Side-chain changes in an antibody Fv against a MIP18 family-like protein

The target is a MIP18 family-like domain-containing protein from Thermoprotei, possibly one domain of it. Its site combines loops and helices bearing aromatic, aliphatic and acidic side chains.

Target sequence: MDGKEKEELKKKIIAVLETIADPEIGIDVYNLGMIYGIDIIDEKHVKIKMTLTTPFCPLANMLPMMVVDELKRKLGIEADIEIVMEPPWTPLMMTEKGRRIFKERYGYDIVEEYKKAQQG

Starting Fv: VH: EVQLVESGAEVKKPGSSVKVSCKASGDSFIISAISWVRQAPGQGLEWMGGILVFQGKTNYAQKFQGRVTITADESTSTAYMELSSLRSEDTAVYYCARLPPLFLVPKGRSNVKEVWGQGTTVTVSS VL: QSALTQPASVSGSLGQSVTISCTGSSSIIIDGSYVSWYQQHPGKAPNLMIYDTDRPSGVSNRFSGSKSGNTASLTISGLQAEDEADYYCSSQFSFTTQVFGGGTKLTVL

Folding the sequences together gives this model.
Amino acid sequence: MDGKEKEELKKKIIAVLETIADPEIGIDVYNLGMIYGIDIIDEKHVKIKMTLTTPFCPLANMLPMMVVDELKRKLGIEADIEIVMEPPWTPLMMTEKGRRIFKERYGYDIVEEYKKAQQG
Amino acid sequence: EVQLVESGAEVKKPGSSVKVSCKASGDSFIISAISWVRQAPGQGLEWMGGILVFQGKTNYAQKFQGRVTITADESTSTAYMELSSLRSEDTAVYYCARLPPLFLVPKGRSNVKEVWGQGTTVTVSS
Amino acid sequence: QSALTQPASVSGSLGQSVTISCTGSSSIIIDGSYVSWYQQHPGKAPNLMIYDTDRPSGVSNRFSGSKSGNTASLTISGLQAEDEADYYCSSQFSFTTQVFGGGTKLTVL
């Protein structure tokens, strides 16, 4: 695949990721900043590094399986998910879009609340 | 400093309901998870349920499902636990606890802050 | 029965060390959860001593926590009279889901 083809596929992958909400926070995994990397191997095979927003057991978390299933269902892509817990996720990793969606939905700025909690 | 202050002791008749309040002081109530734990006389700690305040998401222990309701009022920084259809075995001290806001406390940090209320004694007698 | 199993009691002499175990059931995987340890003196609310394997600020360095397989352990070194209390493990699976062990009475001889 050339660079333009990889960029277009990456945009499609991101669009699918934006439909998959984290069950604890209710915002999509991409705009939460949970996707640490997308490596396109070929048109049908990708490697995704992702984290979880909780420190709880990754093996009990269904979110990676949901990502695999949705990418296969919507794009015909076989995704290899690598769960990474380092660096630990924080609200500072959210995209600006994710931060706005959170504020619209819940009525406050999660990044500002996180900064307050770190200081106190 | 964060503190949790619970409502006063209650004496109830079987079949009635009790609603215990848990008022938080300090910062970050909205991003908190509030847990309710009871302890019958001479018994261990028993988790009843919890709430993630900003989302309003609750979970209840199966033993209490259908009898317990946990709510939070962001404007007053107060969580509530209501237990209905009271029985004598519901006589206990009821605690609220603020769990660390888990997505705010990276693993390996020693500044974890978990706060418990002083406990509310509920006595159920005929 | 509790989903987390603790011994009903343990004892140790002043200055010695004791370890309190907390073993998960088939439905509770200790390595995959946050296991906390609480100290409770009579008539008082529980006090957090260990959060997973980390010691909160202000807790004596005589207290330490570890996990291996399906067992979490609280170790108290240099036992003092004030360590005599009830100790509970707790396992957390989400922000809102938690279970407690049955508790262990520590007696200091």

All structures and outcomes here are computed predictions, untested by experiment. Numbering runs sequentially along each chain. Binder residues are marked heavy or light, and unmarked residues are the target's. Each candidate changes the parent, the best design so far, and only a change that comes out ahead is kept.

What does light S94M do to the starting design, whose pose is too uncertain to assign the serine any contacts?

Prediction: Computed binding goes down. The pose remains unsettled, so contacts cannot explain the loss.

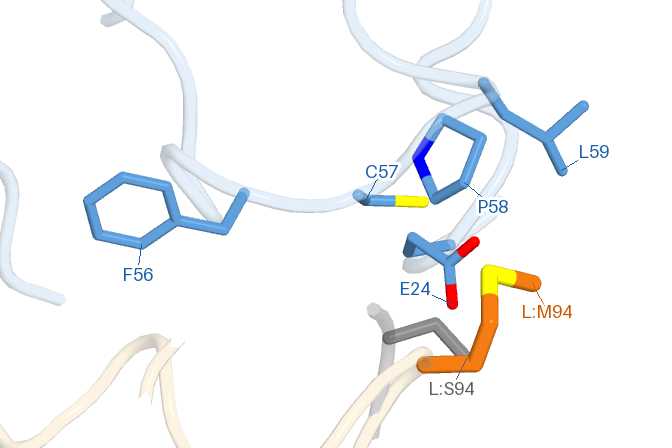
Light S94M, with the old side chain gray, the new one orange, and target E24, F56, C57, P58 and L59 blue. Dashes in these pictures mark polar contacts in a single prediction; some don't hold up in repeat predictions, and the text doesn't count them.

How does heavy K113V fare, replacing a lysine of unknown contacts with a short, uncharged side chain?

Prediction: It comes out behind, again without a reliable pose to suggest why.

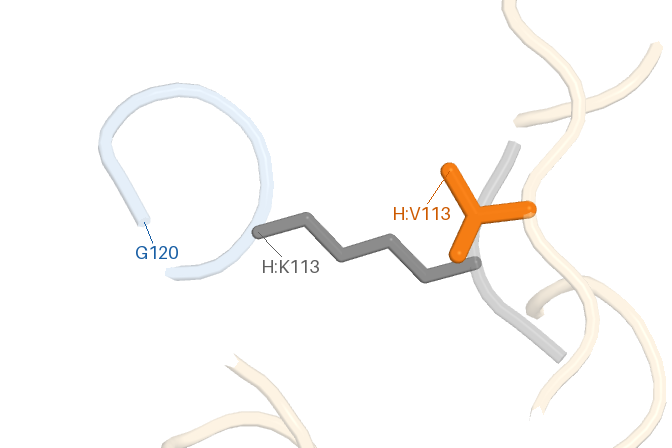
Heavy K113V with target G120.

What if light S94F puts an aromatic ring in place of that unplaced serine?

Prediction: The change is predicted to be harmful. The pose is still uncertain, but the methionine and phenylalanine results together suggest that bulk is unwelcome here.

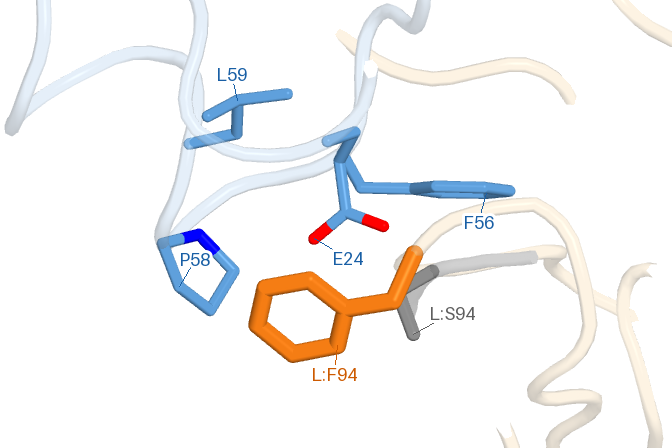
Light S94F with target E24, F56, P58 and L59.

Does light Y34I matter, exchanging a tyrosine with no assignable partner for a branched aliphatic residue?

Prediction: It is predicted to be neutral, and the binder's placement stays unresolved.

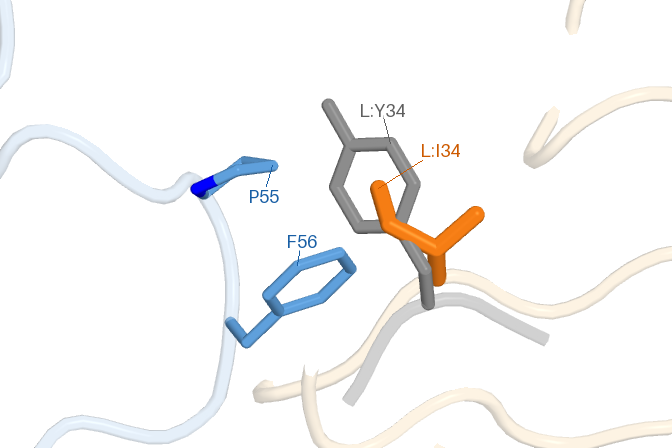
Light Y34I with target P55 and F56.

What follows from heavy K57L, which turns a CDR-H2 lysine of uncertain contacts into leucine?

Prediction: Computed binding rises sharply, and this candidate becomes the parent. A defined pose appears, with heavy L57 against target E24. Leucine may suit the glutamate's carbon stem, though the contacts do not reveal why lysine does worse.

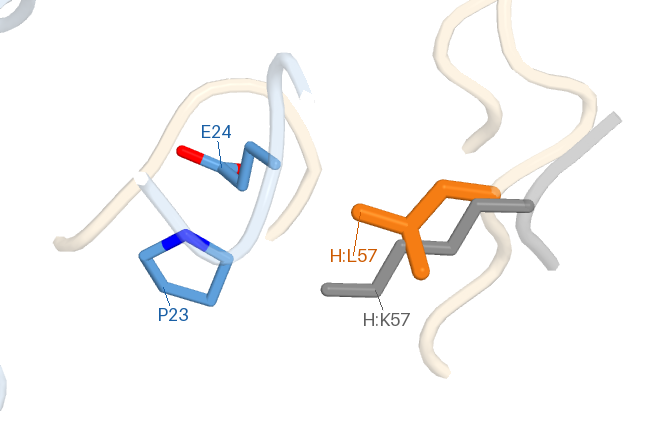
Heavy K57L with target P23 and E24.

Heavy I30 in CDR-H1 rests against target Y108. What does heavy I30D do?

Prediction: It falls far behind, and the pose becomes uncertain. Aspartate probably offers the ring too little nonpolar surface and may repel nearby target E113.

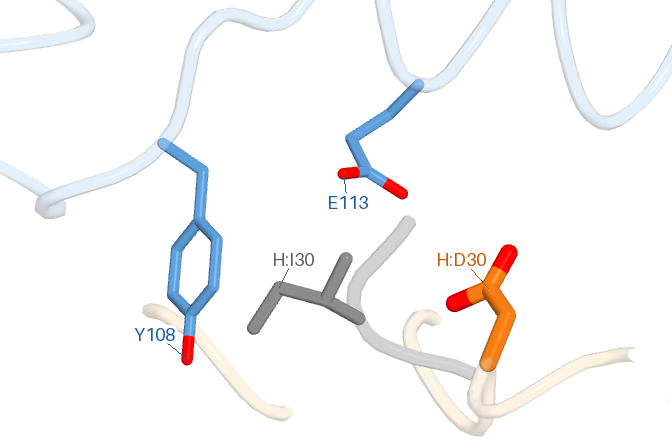
Heavy I30D laid onto the parent's pose, with target Y108 and E113.

Its neighbour, heavy I31, lies against target E113. How does heavy I31E fare?

Prediction: The change is predicted to be strongly deleterious, leaving no dependable pose. Repulsion between the two glutamates is a likely cause.

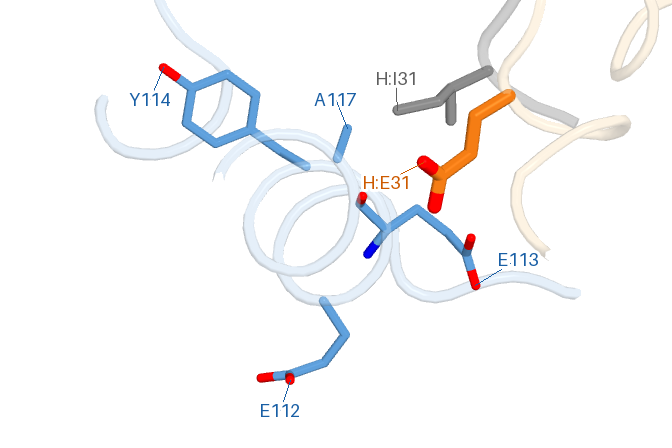
Heavy I31E laid onto the parent's pose, with target E112, E113, Y114 and A117.

What if heavy I30K replaces the isoleucine touching target Y108 with lysine?

Prediction: Computed binding is about level, so the parent stays. Lysine keeps the Y108 contact and forms a salt bridge with target E113. Its long carbon chain plausibly stands in for isoleucine, while its charge suits this spot better than aspartate's.

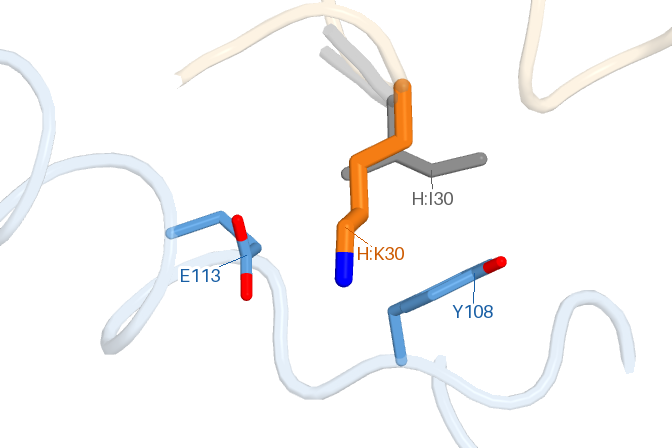
Heavy I30K with target Y108 and E113.

Heavy K113 in CDR-H3 only grazes target G120 in this parent. What does heavy K113S do?

Prediction: It is predicted to be harmless. Serine makes no lasting target contact, suggesting that the lysine's touch contributes little here.

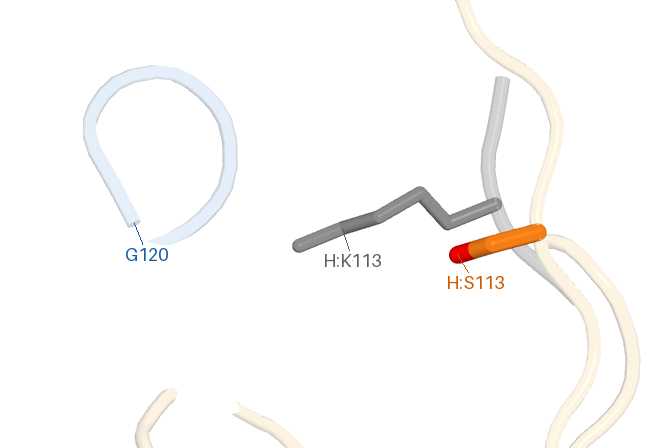
Heavy K113S with target G120.

Light F93 in CDR-L3 sits against target C57. What is the effect of light F93N?

Prediction: Computed binding drops steeply, and the binder can no longer be placed reliably. A small polar amide probably cannot replace the ring's packing.

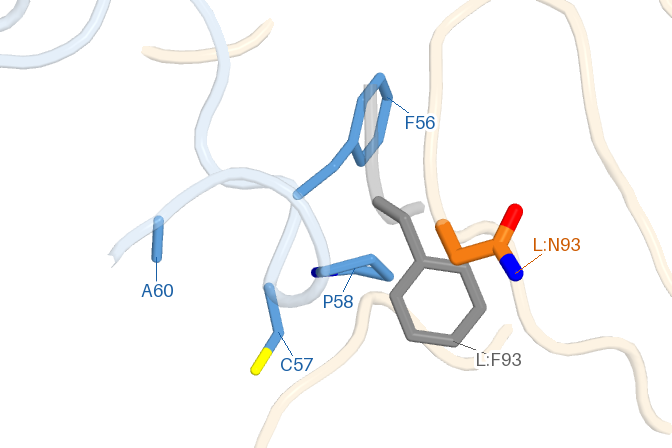
Light F93N with target F56, C57, P58 and A60.

Heavy F54 in CDR-H2 nestles among target I25, F102 and Y106. How does heavy F54L compare?

Prediction: It comes out far behind, with no settled pose. Hydrophobicity alone seems insufficient, and this largely aromatic patch may need the reach and flat face of a ring.

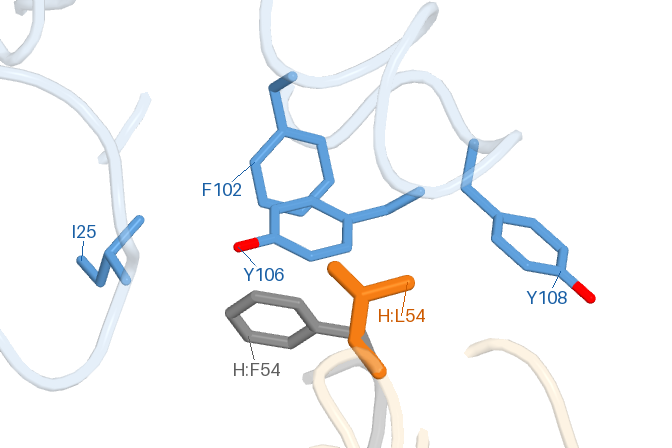
Heavy F54L laid onto the parent's pose, with target I25, F102, Y106 and Y108.

Light Q92 just brushes target F56 and C57. What happens with light Q92V?

Prediction: The change is predicted to be very harmful, and the pose loses definition. Such faint contacts do not explain the loss, though glutamine may support the shape of CDR-L3.

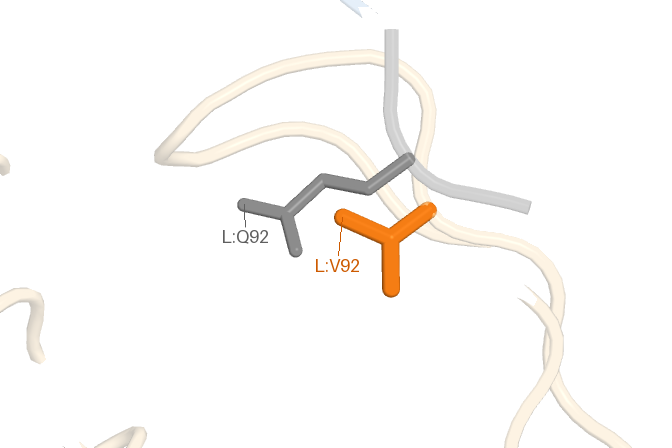
Light Q92V, with no target residue close enough to draw.

Light S94 now hydrogen-bonds to target E24. What does the extra methyl group of light S94T do?

Prediction: Computed binding goes down. Threonine only skims E24, and heavy L52 loses its E24 contact, although heavy L102 gains one with target T54. All three larger replacements for this serine fall behind, which suggests limited room.

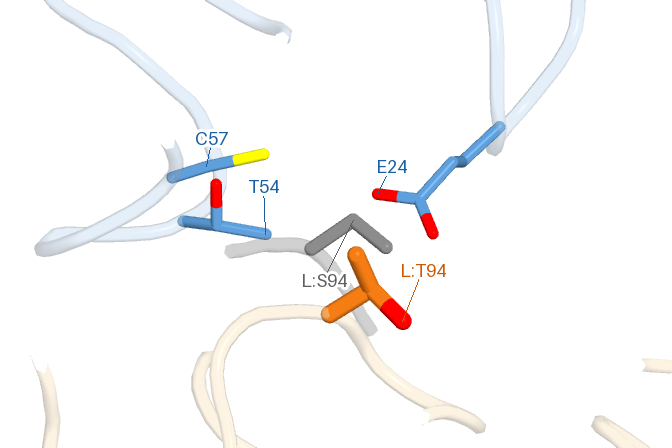
Light S94T with target E24, T54 and C57.

What if light F93D puts an acid in place of the ring on target C57?

Prediction: This candidate trails far behind and has no trustworthy pose. As with asparagine, losing a large nonpolar side chain is the likely cost.

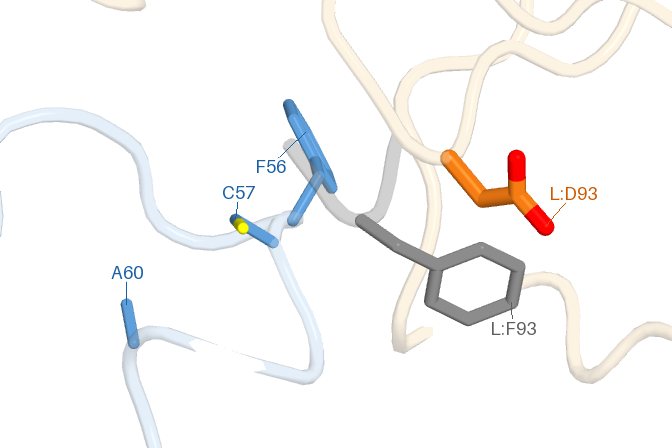
Light F93D with target F56, C57 and A60.

Heavy V105 in CDR-H3 makes marginal contact with target P88. How does heavy V105I fare?

Prediction: It is predicted to be neutral and is not kept. Isoleucine meets target P55 and F56, but the hydrogen bond from light S94 to target E24 disappears, so gain and loss may cancel.

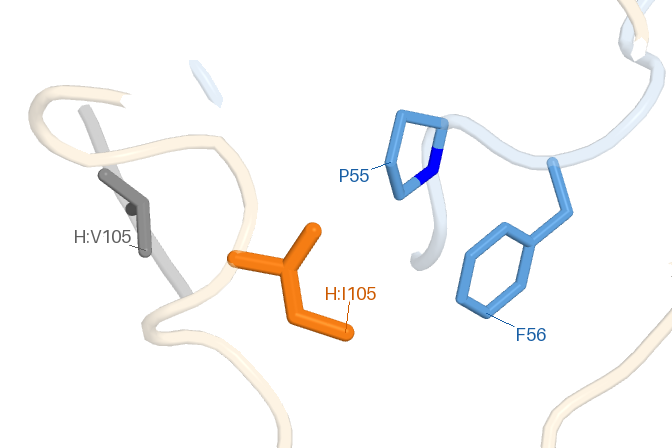
Heavy V105I with target P55 and F56.

Light F95 lies against target E24 and T54 and has a backbone hydrogen bond to E24. What does light F95S do?

Prediction: It comes out far ahead and becomes the parent. Serine keeps the backbone bond and adds another hydrogen bond to E24. The pose shifts: heavy Q55 gains a hydrogen bond to target Y106, heavy L104 meets target E113, and heavy P106 meets target Q118. Meanwhile heavy F103 leaves target P91, light F93 leaves target C57, and light S94 loses its bond to E24. A small hydroxyl group probably suits the glutamate better than a ring does, and may let the binder settle differently.

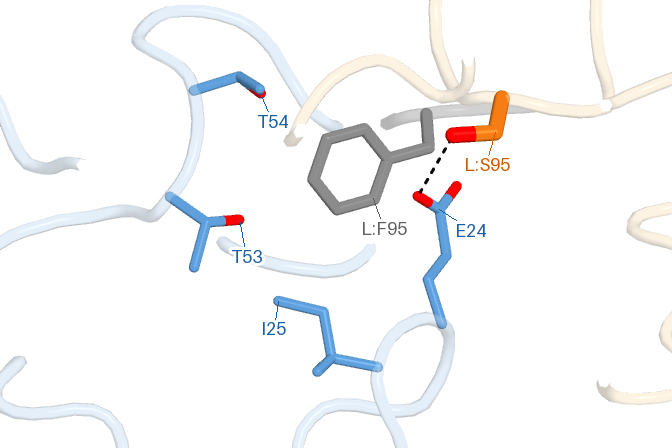
Light F95S with target E24, I25, T53 and T54.

The best design in this series carries heavy K57L + light F95S. It comes out far ahead of the start in the prediction, with an interface modelled at moderate confidence.

Final Fv: VH: EVQLVESGAEVKKPGSSVKVSCKASGDSFIISAISWVRQAPGQGLEWMGGILVFQGLTNYAQKFQGRVTITADESTSTAYMELSSLRSEDTAVYYCARLPPLFLVPKGRSNVKEVWGQGTTVTVSS VL: QSALTQPASVSGSLGQSVTISCTGSSSIIIDGSYVSWYQQHPGKAPNLMIYDTDRPSGVSNRFSGSKSGNTASLTISGLQAEDEADYYCSSQFSSTTQVFGGGTKLTVL

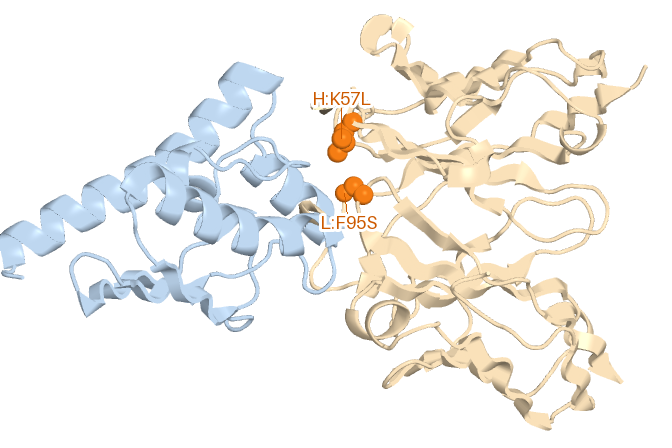
The whole final complex, with the target pale blue, the binder pale orange, and the side chains from heavy K57L + light F95S as orange spheres.

The predictions favor a binder that surrounds target E24 with nonpolar packing from heavy L52 and L57 and hydrogen bonds from heavy Q55 and light S95. They also favor an aromatic ring at heavy 54 against target I25, F102 and Y106, isoleucine or lysine at heavy 30 against Y108, and isoleucine at heavy 31 beside E113.

CDR-H3 supplies a broad hydrophobic surface, though these residues are not varied: heavy L102 meets target T54 and F56, heavy F103 meets I25, W89 and I110, and heavy L104 meets E113 and Y114. Heavy K107, N111 and K113 add hydrogen bonds at the target's C-terminal end, while light S33 and Y34 rest on F56.

The predictions argue against acids at heavy 30 and 31, leucine at heavy 54, and added bulk at light 94. They also favor retaining light Q92 and F93, although both are tested only before the pose shifts and neither contacts the target steadily in the final model.